The target is a carrier domain-containing protein from Actinomycetes, possibly just one domain of it: MTDRETLAGRQTPAGRETPAGDALDERFVELLRGVLPAAKRAEPITPDLDLKAAGLDSMATIELLLRLENAYRVTLPDSALNGRTFATPAAVWSAVEEQREA

The starting design is an 80-residue minibinder: FAEQIEFLADIVPGLRDEYRAQGGRISPEIRRYRRAVRRNLRRLRRSIERAARRSPDSPEMRRIRREMRQLEREFEAIFQ

A model of the two together, with the target as the first chain:
Amino acid sequence: MTDRETLAGRQTPAGRETPAGDALDERFVELLRGVLPAAKRAEPITPDLDLKAAGLDSMATIELLLRLENAYRVTLPDSALNGRTFATPAAVWSAVEEQREA
Amino acid sequence: FAEQIEFLADIVPGLRDEYRAQGGRISPEIRRYRRAVRRNLRRLRRSIERAARRSPDSPEMRRIRREMRQLEREFEAIFQ
């Protein structure tokens, strides 16, 4: 699969030029990358990445939850503790954002 | 509530398996995970009980409460 990264391969990784984008926060992406299997850590983490297919198992989910709560000083409500929330990075981030707003 | 129970129900056996893989020792990591899971189980139970008070006994709510009790028992049984 050809990625848009090829179009930006002239040495300007697009991430720095999209300040207004809905792109995932870089800090959040690094937290998420840290709980995924080492084989997946070199791959791009997109907002719609299937986390279960990427290797987010039960223990990694607990670790991710703990890291998010510590880093962002939030407590996810029980309503957010479901498979849909942890299906993609965008869904996880949305749950964190909701708690920071509230 | 079924989705939240299902989510935690998948996590509890995973924690048990990791605990046993570590030789049944309560490492600092296992202790942190146990605390986090226990906290979330207690919060979910409270939410279920609150909902049960607002919705008089229904067969579905009775099943949800039973499943929640079973999940909590399974979790505590890991560590005895």

The site spans two patches on the target. One is a helical face running from Ser58 to Glu69, where hydrophobic Met59, Ile62 and Leu66 sit beside acidic Glu63. The other is a stretch of loop and helix from Thr75 to Phe86, including Asp78, Leu81, Asn82 and Arg84. The binder meets them with its first two helices.

Nothing here is measured: the structures are computed, and each effect on binding is a prediction drawn from them. Every round makes a few changes to the best binder so far, the baseline, and is compared with it.

## Round 1: Leu15 and Arg32

Leu15, in the binder's first helix, rests on the target's Met59, while Arg32, in the second, grazes target Leu66. Does Leu15→Ala + Arg32→Tyr improve binding?

No, predicted binding is far worse. Tyr32 settles against Leu66, but Ala15 hardly reaches Met59, and the binder's Tyr33 and Asn40 let go of target Leu66 and Leu81. Uncovering Met59 is a plausible cost, though either change could be responsible.

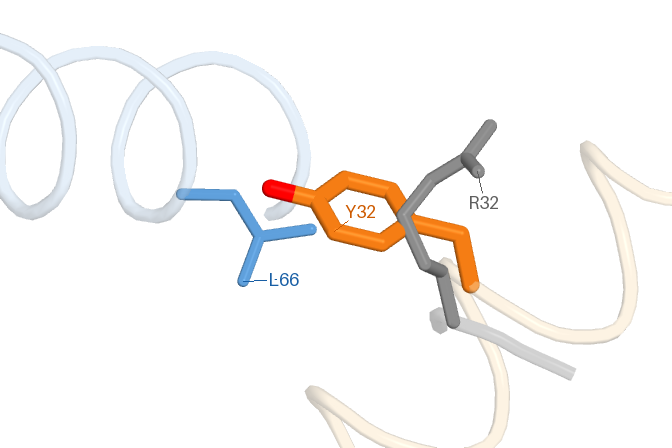
Arg32→Tyr beside target Leu66, with the old side chain in gray, the new one in orange and the target in blue. Dashes in these pictures mark polar contacts in a single prediction; the text follows the consensus of the predictions, so the two can differ.

## Round 2: Phe7 and Leu15

Phe7, in the first helix, nestles among the target's Thr61, Leu81, Asn82 and Phe86, and Leu15 covers target Met59. Is Phe7→Val + Leu15→Val an improvement or a regression?

A large predicted regression. Val15 still meets Met59, but Val7 keeps only Leu81 and Asn82. Valine is probably too short to bridge the two patches as the phenyl ring does.

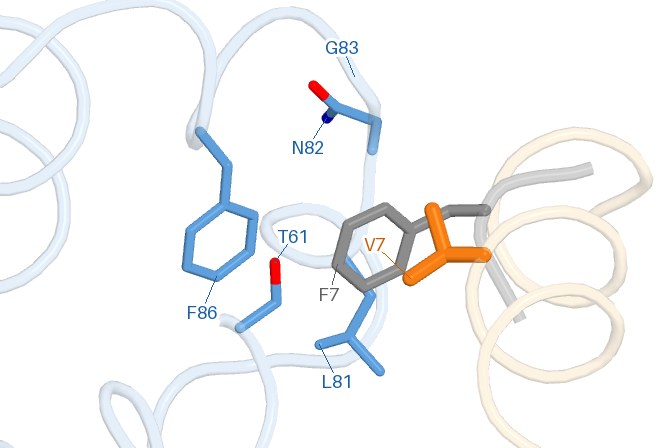
Phe7→Val among target Thr61, Leu81, Asn82 and Phe86.

## Round 3: Glu3 and Gln4

Early in the first helix, Glu3 forms a salt bridge with target Arg84, and Gln4 skims the target around Asp78 and Leu81. Which way does affinity move with Glu3→Thr + Gln4→Val?

Predicted affinity stays put, and so does the baseline. Thr3 lies against target Asn82, Val4 meets Asp78, and the binder's Arg43 pairs with Asp78 too. These gains may offset the lost bridge.

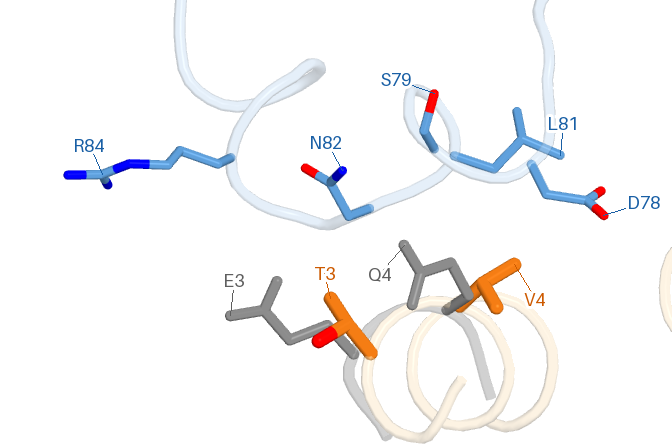
Glu3→Thr + Gln4→Val near target Asp78, Asn82 and Arg84.

## Round 4: Phe7 and Gly14

The binder's Phe7 sits against target Thr61, Leu81, Asn82 and Phe86. Farther along its helix, Gly14 just brushes target Ser58 and Met59. If we make Phe7→Arg + Gly14→Leu, do we lose affinity?

Yes, predicted affinity falls steeply, and the binder can no longer be placed reliably. A charge in largely hydrophobic surroundings could be to blame, as could bulk where glycine had no side chain.

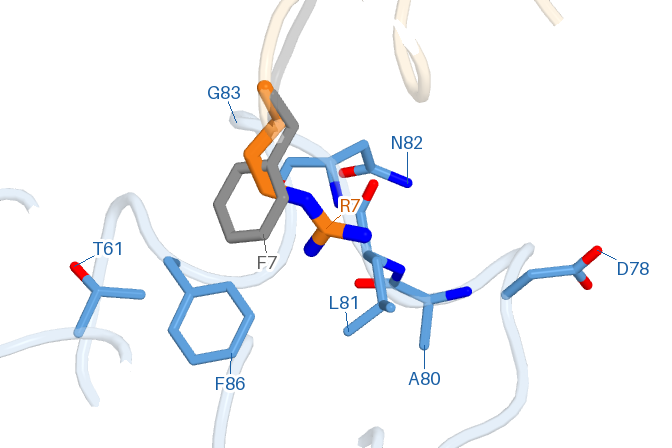
Phe7→Arg laid onto the earlier design's pose, with target Thr61, Leu81, Asn82 and Phe86.

## Round 5: Gln4, Asn40 and Ser47

The binder's Gln4 lightly touches the second patch. From the second helix, Asn40 leans on target Leu81 and Ser47 hydrogen-bonds to target Asp78. Does Gln4→Phe + Asn40→Met + Ser47→Thr weaken binding?

No, modelled binding looks unaffected, and the changes are set aside. Phe4 covers Asp78 and Leu81, Met40 and Thr47 keep their predecessors' contacts, and binder Arg43 gains a salt bridge to Asp78. Extra hydrophobic surface here seems to buy little.

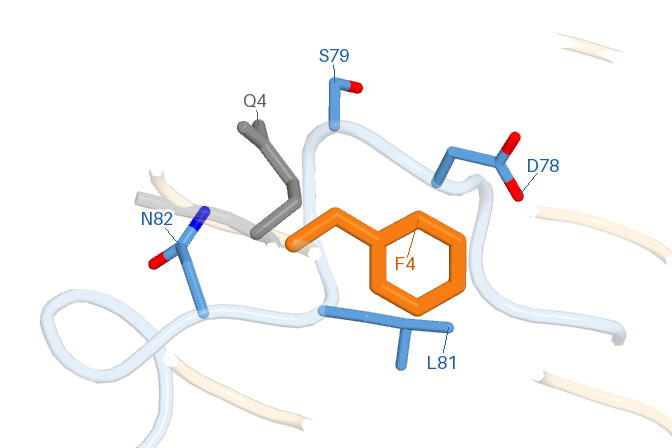
Gln4→Phe beside target Asp78, Ser79, Leu81 and Asn82.

## Round 6: Ile64 and Glu74

Both residues belong to the binder's third helix and have no steady contact with the target. In which direction does Ile64→Ala + Glu74→Arg push binding?

Upward, by the prediction, and this variant becomes the baseline. Neither new residue engages the target, so the contacts don't explain the gain. An indirect effect on how the helices sit together is possible.

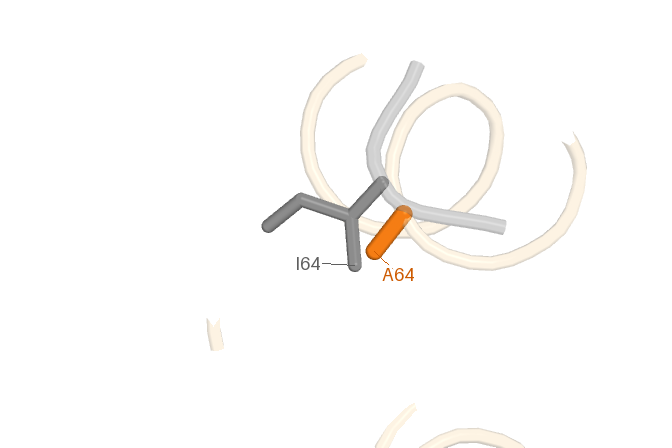
Ile64→Ala, with no target residue close enough to draw.

## Round 7: Asp10 and Pro56

Asp10, in the first helix, makes a backbone hydrogen bond with target Ser58. Pro56 lies in a binder loop off the interface. Does Asp10→Glu + Pro56→Glu improve binding?

No, it is computed to be roughly neutral and is not kept. Glu10 makes the same bond, which presumably depends little on side-chain length, and Glu56 finds no partner on the target.

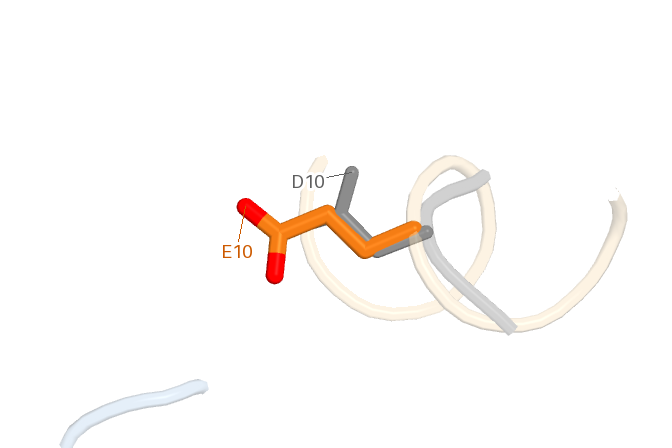
Asp10→Glu, with no target residue near enough to show.

## Round 8: Glu29, Glu49 and Met68

In this baseline, neither Glu29 nor Glu49 in the second helix holds on to the target, nor does Met68 in the third. Is Glu29→Arg + Glu49→Arg + Met68→Phe an improvement or a regression?

A predicted regression. Arg29 only grazes target Met59, while the binder's Asp10, Val37 and Leu44 lose their respective contacts with target Ser58, Ile62 and Asp78. Such scattered losses suggest a shift in the binder's shape or seating.

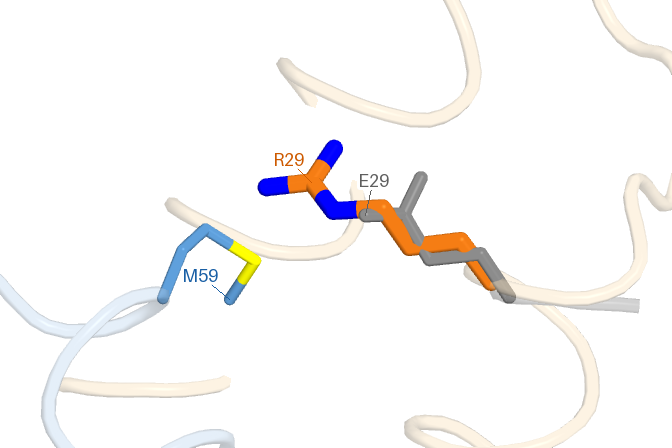
Glu29→Arg near target Met59.

## Round 9: Asp10 and Arg38

The binder's Asp10 has its backbone bond with target Ser58, and Arg38, in the second helix, has no lasting target contact. Where does affinity go with Asp10→Glu + Arg38→Gln?

Essentially nowhere in the prediction, so the baseline stands. The bond survives and Gln38 stays out of the interface, consistent with the target seeing much the same surface.

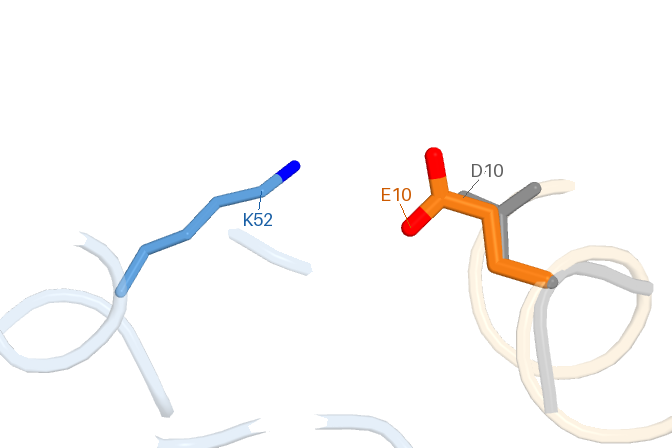
Asp10→Glu near target Lys52.

## Round 10: Val37, Arg43 and Leu44

Along the second helix, Val37 presses on target Ile62 and Leu44 on target Asp78. Arg43 lies against target Pro77 and hydrogen-bonds to the backbone of neighbouring Leu76. If we make Val37→Arg + Arg43→Phe + Leu44→Tyr, do we lose affinity?

Yes, expected affinity drops sharply, with no trustworthy bound arrangement to inspect. Arginine is probably a poor partner for hydrophobic Ile62, and a phenyl ring cannot donate a hydrogen bond, but the effects can't be separated.

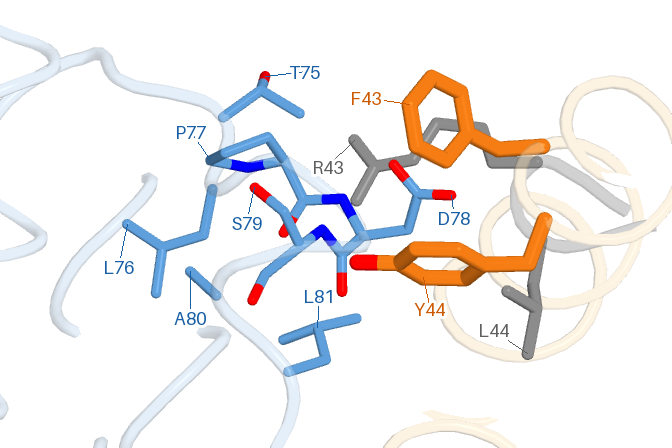
Arg43→Phe + Leu44→Tyr laid onto the earlier design's pose, beside target Leu76, Pro77 and Asp78.

## Round 11: Leu15 and Tyr33

The binder's Leu15 rests on target Met59. Tyr33, in the second helix, spreads across target Met59, Ile62, Glu63 and Leu66 and hydrogen-bonds to Glu63. Does Leu15→Met + Tyr33→Met weaken binding?

Yes, the predicted loss is large. Met15 retains Met59, but Met33 gives up Leu66 and the hydrogen bond, and the binder's Asn40 and Arg43 lose packing on the second patch. A flexible chain may be a poor substitute for a rigid ring with a polar tip.

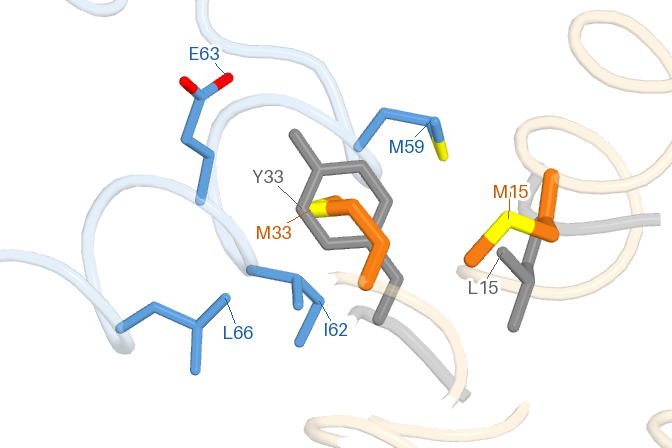
Leu15→Met + Tyr33→Met against target Met59, Ile62, Glu63 and Leu66.

## Round 12: Asp10 and Glu29

Binder Asp10 shares a backbone bond with target Ser58, while binder Glu29 has no steady partner across the interface. In which direction does Asp10→Glu + Glu29→Arg push binding?

Neither way: computed binding holds level, and the baseline is unchanged. Glu10 keeps the bond and Arg29 brushes target Met59. This hints that round 8's loss involved the changes at binder positions 49 or 68.

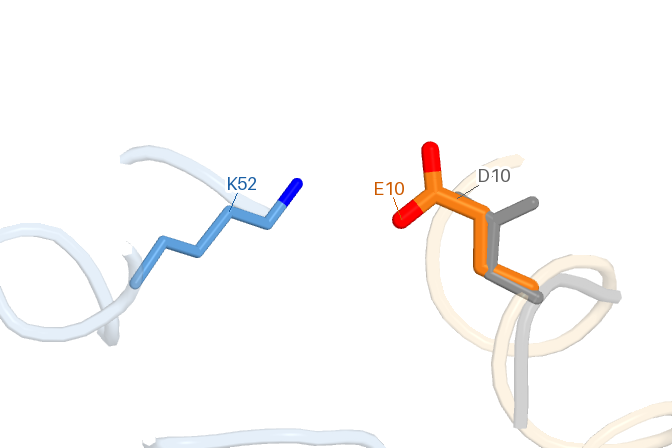
Asp10→Glu with target Lys52 alongside.

## Round 13: Gly14, Leu15 and Val37

These binder residues all face the target's first patch: Gly14 skims Ser58 and Met59, Leu15 covers Met59, and Val37 meets Ile62. Does Gly14→Leu + Leu15→Val + Val37→Leu improve binding?

No, predicted binding is much worse, and the binder's placement becomes uncertain. All the new side chains are hydrophobic, so shape is the likelier problem. Round 4 also carried Leu14 and ended similarly, which casts suspicion on it without isolating it.

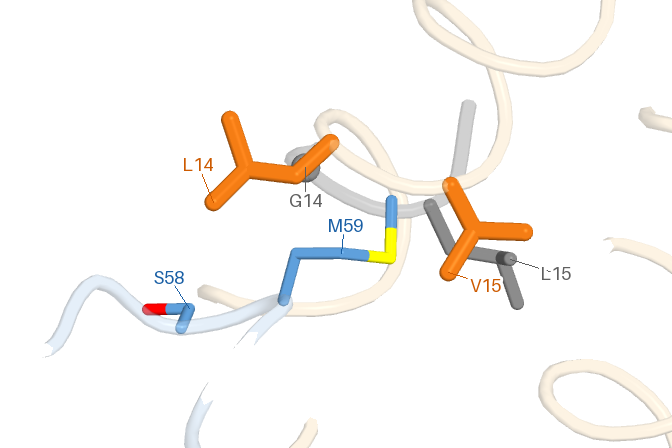
Gly14→Leu + Leu15→Val beside target Ser58 and Met59.

## Round 14: Phe1, Asp10 and Gln22

Phe1, at the binder's tip, and Gln22, in its first helix, make no steady target contact. Asp10 has the backbone bond with target Ser58. Is Phe1→Met + Asp10→Glu + Gln22→Ser an improvement or a regression?

A predicted improvement, and all three changes join the baseline. Met1 and Ser22 stay off the interface, and Glu10 now only grazes target Lys52 and Ser58. Binder Gln4 gains a hydrogen bond to the backbone of target Ser79, while binder Arg32 leaves target Leu66. Since Glu10 appeared in three neutral variants, the other changes or the combination probably matter.

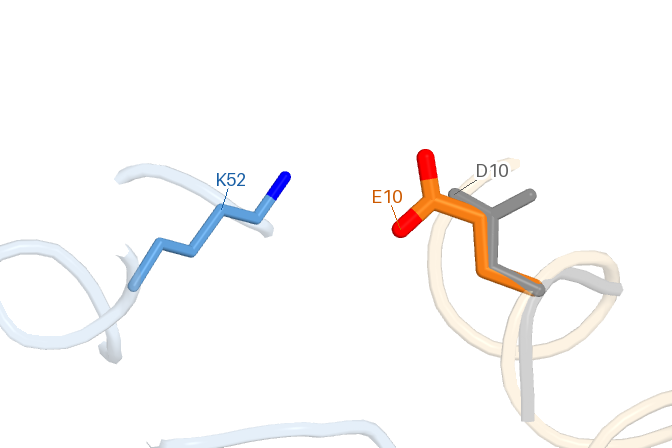
Asp10→Glu next to target Lys52.

## Round 15: Glu18 and Tyr33

Glu18, in the first helix, lies against target Met59. Binder Tyr33 spans the first patch and hydrogen-bonds to target Glu63. Which way does affinity move with Glu18→Ala + Tyr33→Arg?

Far downward, in the prediction. Arg33 forms a salt bridge with Glu63 and keeps target Met59 and Ile62, but loses Leu66. Ala18 scarcely reaches Met59, and binder Gln4 loses its bond to target Ser79. The new charge pair apparently can't repay the lost packing.

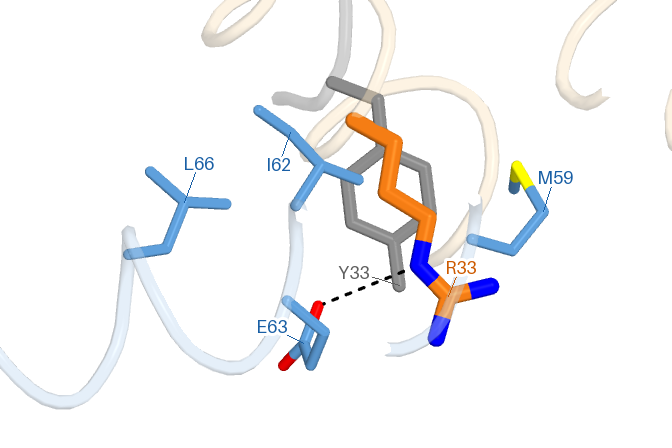
Tyr33→Arg facing target Met59, Ile62, Glu63 and Leu66.

## Round 16: Tyr33 and Ser47

Each of these second-helix residues hydrogen-bonds to an acid on the target, Tyr33 to Glu63 and Ser47 to Asp78. If we make Tyr33→His + Ser47→Asn, do we lose affinity?

No, predicted affinity is kept, though the baseline isn't replaced. Both bonds survive. His33 packs against target Ile62 alone, while binder Gln4 shifts from target Ser79 to Asp78, which binder Arg43 also meets. A smaller ring that still donates a hydrogen bond may be enough, perhaps helped by those new contacts.

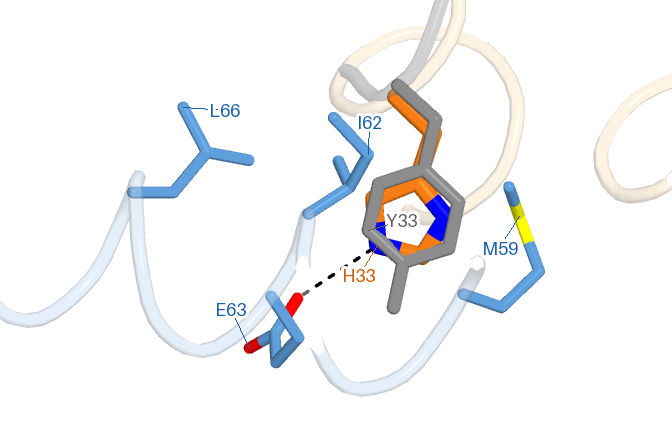
Tyr33→His beside target Met59, Ile62, Glu63 and Leu66.

## Round 17: Glu3, Tyr33 and Leu44

The binder's Glu3 pairs with target Arg84, its Tyr33 covers the first patch, and its Leu44 leans on target Asp78. Does Glu3→Gln + Tyr33→Arg + Leu44→Ser weaken binding?

Yes, modelled binding weakens greatly. Gln3 loses the salt bridge, Ser44 hardly reaches Asp78, and Arg33 again pairs with target Glu63 while missing Leu66. Binder Arg43 gains a bridge to Asp78, but that seems too little to offset losses on both patches.

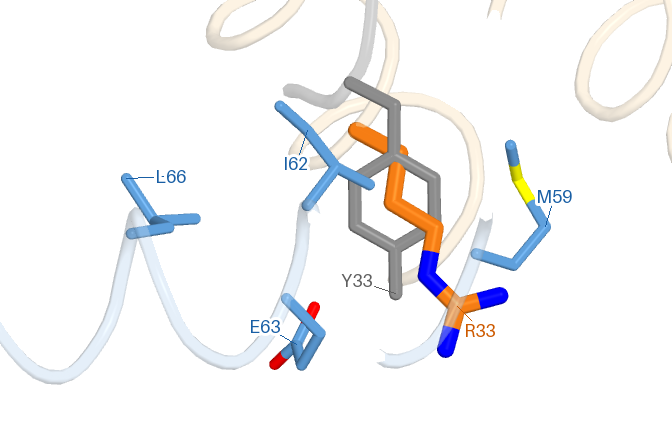
Tyr33→Arg among target Met59, Ile62, Glu63 and Leu66.

## Round 18: Met1, Ser22 and Ser55

The binder's Met1, Ser22 and loop residue Ser55 all lack steady target contacts. In which direction does Met1→Phe + Ser22→Gln + Ser55→Ala, which restores two starting residues, push binding?

Downward, as computed. None of the three engages the target, yet binder Glu10 regains the backbone bond with target Ser58 and binder Gln4 loses its bond to target Ser79. This mirrors round 14 and suggests an indirect role for position 1 or 22, although Ala55 could contribute.

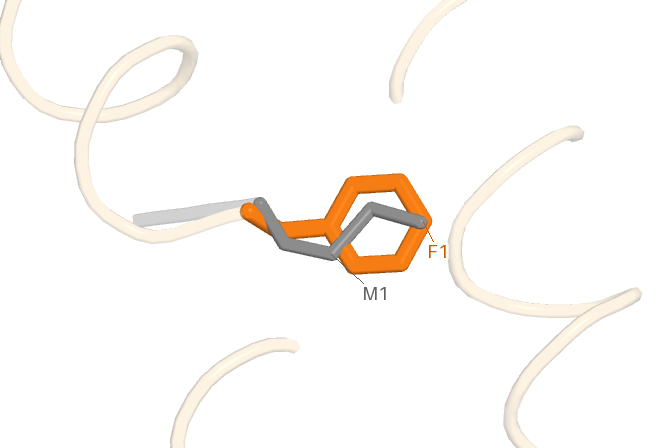
Met1→Phe, with no target residue within drawing distance.

## Round 19: Pro13, Ile26 and Tyr33

Pro13, in the first helix, and Ile26, in the following loop, sit off the interface. Tyr33 contacts target Met59, Ile62, Glu63 and Leu66. Does Pro13→Ala + Ile26→Asn + Tyr33→Leu improve binding?

No, it makes predicted binding worse. Leu33 touches only Glu63, with no hydrogen bond, and the binder's Glu18 and Gln4 release target Met59 and Ser79. Binder Arg32 picks up Leu66, but leucine probably lacks the reach and polarity this spot calls for.

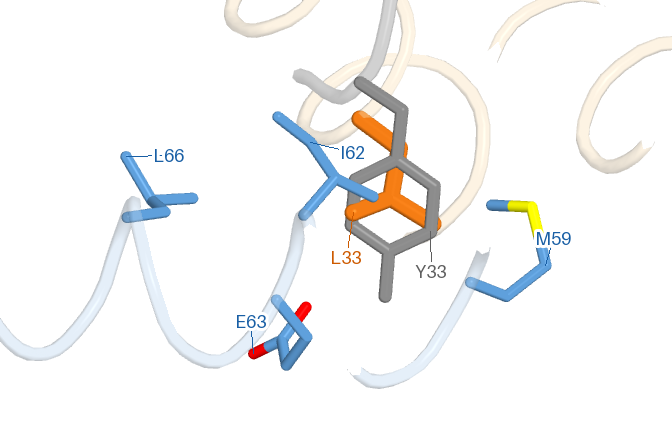
Tyr33→Leu opposite target Met59, Ile62, Glu63 and Leu66.

## The resulting design

The best design is the round 14 baseline, carrying Phe1→Met + Asp10→Glu + Gln22→Ser + Ile64→Ala + Glu74→Arg. It is predicted to bind far better than the start, with a confidently modelled interface.

Its sequence is: MAEQIEFLAEIVPGLRDEYRASGGRISPEIRRYRRAVRRNLRRLRRSIERAARRSPDSPEMRRARREMRQLERRFEAIFQ

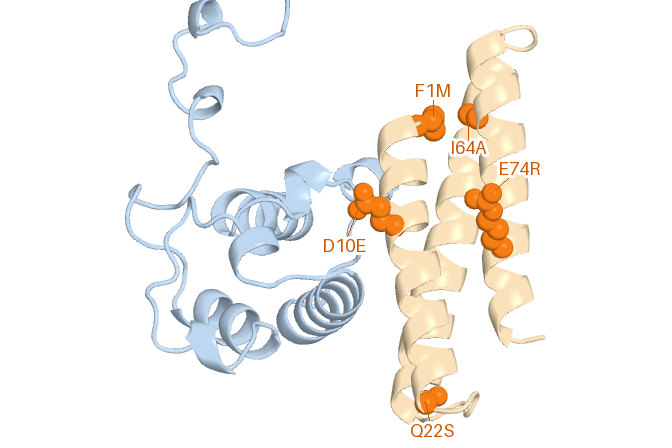
The whole final complex, with the target in pale blue, the binder in pale orange and side chains that differ from the start as orange spheres.

## What this target wants

On the first patch, the predictions favor closely fitted cover for the target's Met59, Ile62 and Leu66, supplied by the binder's Ile11, Leu15, Glu18, Tyr33, Ala36 and Val37. At position 33 they favor a ring that can hydrogen-bond to target Glu63: the histidine variant holds level with tyrosine, while those with methionine, leucine or arginine fall behind. A large hydrophobic ring at binder position 7 appears to tie the two patches together.

Around that core, the favored binder is polar. Its Glu3, Arg32 and Arg39 pair with target Arg84, Glu63 and Glu69. Its Gln4 and Arg43 bond to the target backbone at Ser79 and Leu76, and its Ser47 bonds to target Asp78, against which binder Leu44 also rests. Binder positions 3, 4, 40 and 47 accept some alternatives, with no predicted gain.

Because changes always came in groups, single-residue lessons remain inferences. Still, the predictions argue against shrinking Phe7 or Leu15, putting arginine at 7, 33 or 37, or adding bulk at Gly14. Both predicted gains leave that core intact and mostly alter residues with no steady target contact, so the rest of the binder is worth exploring too.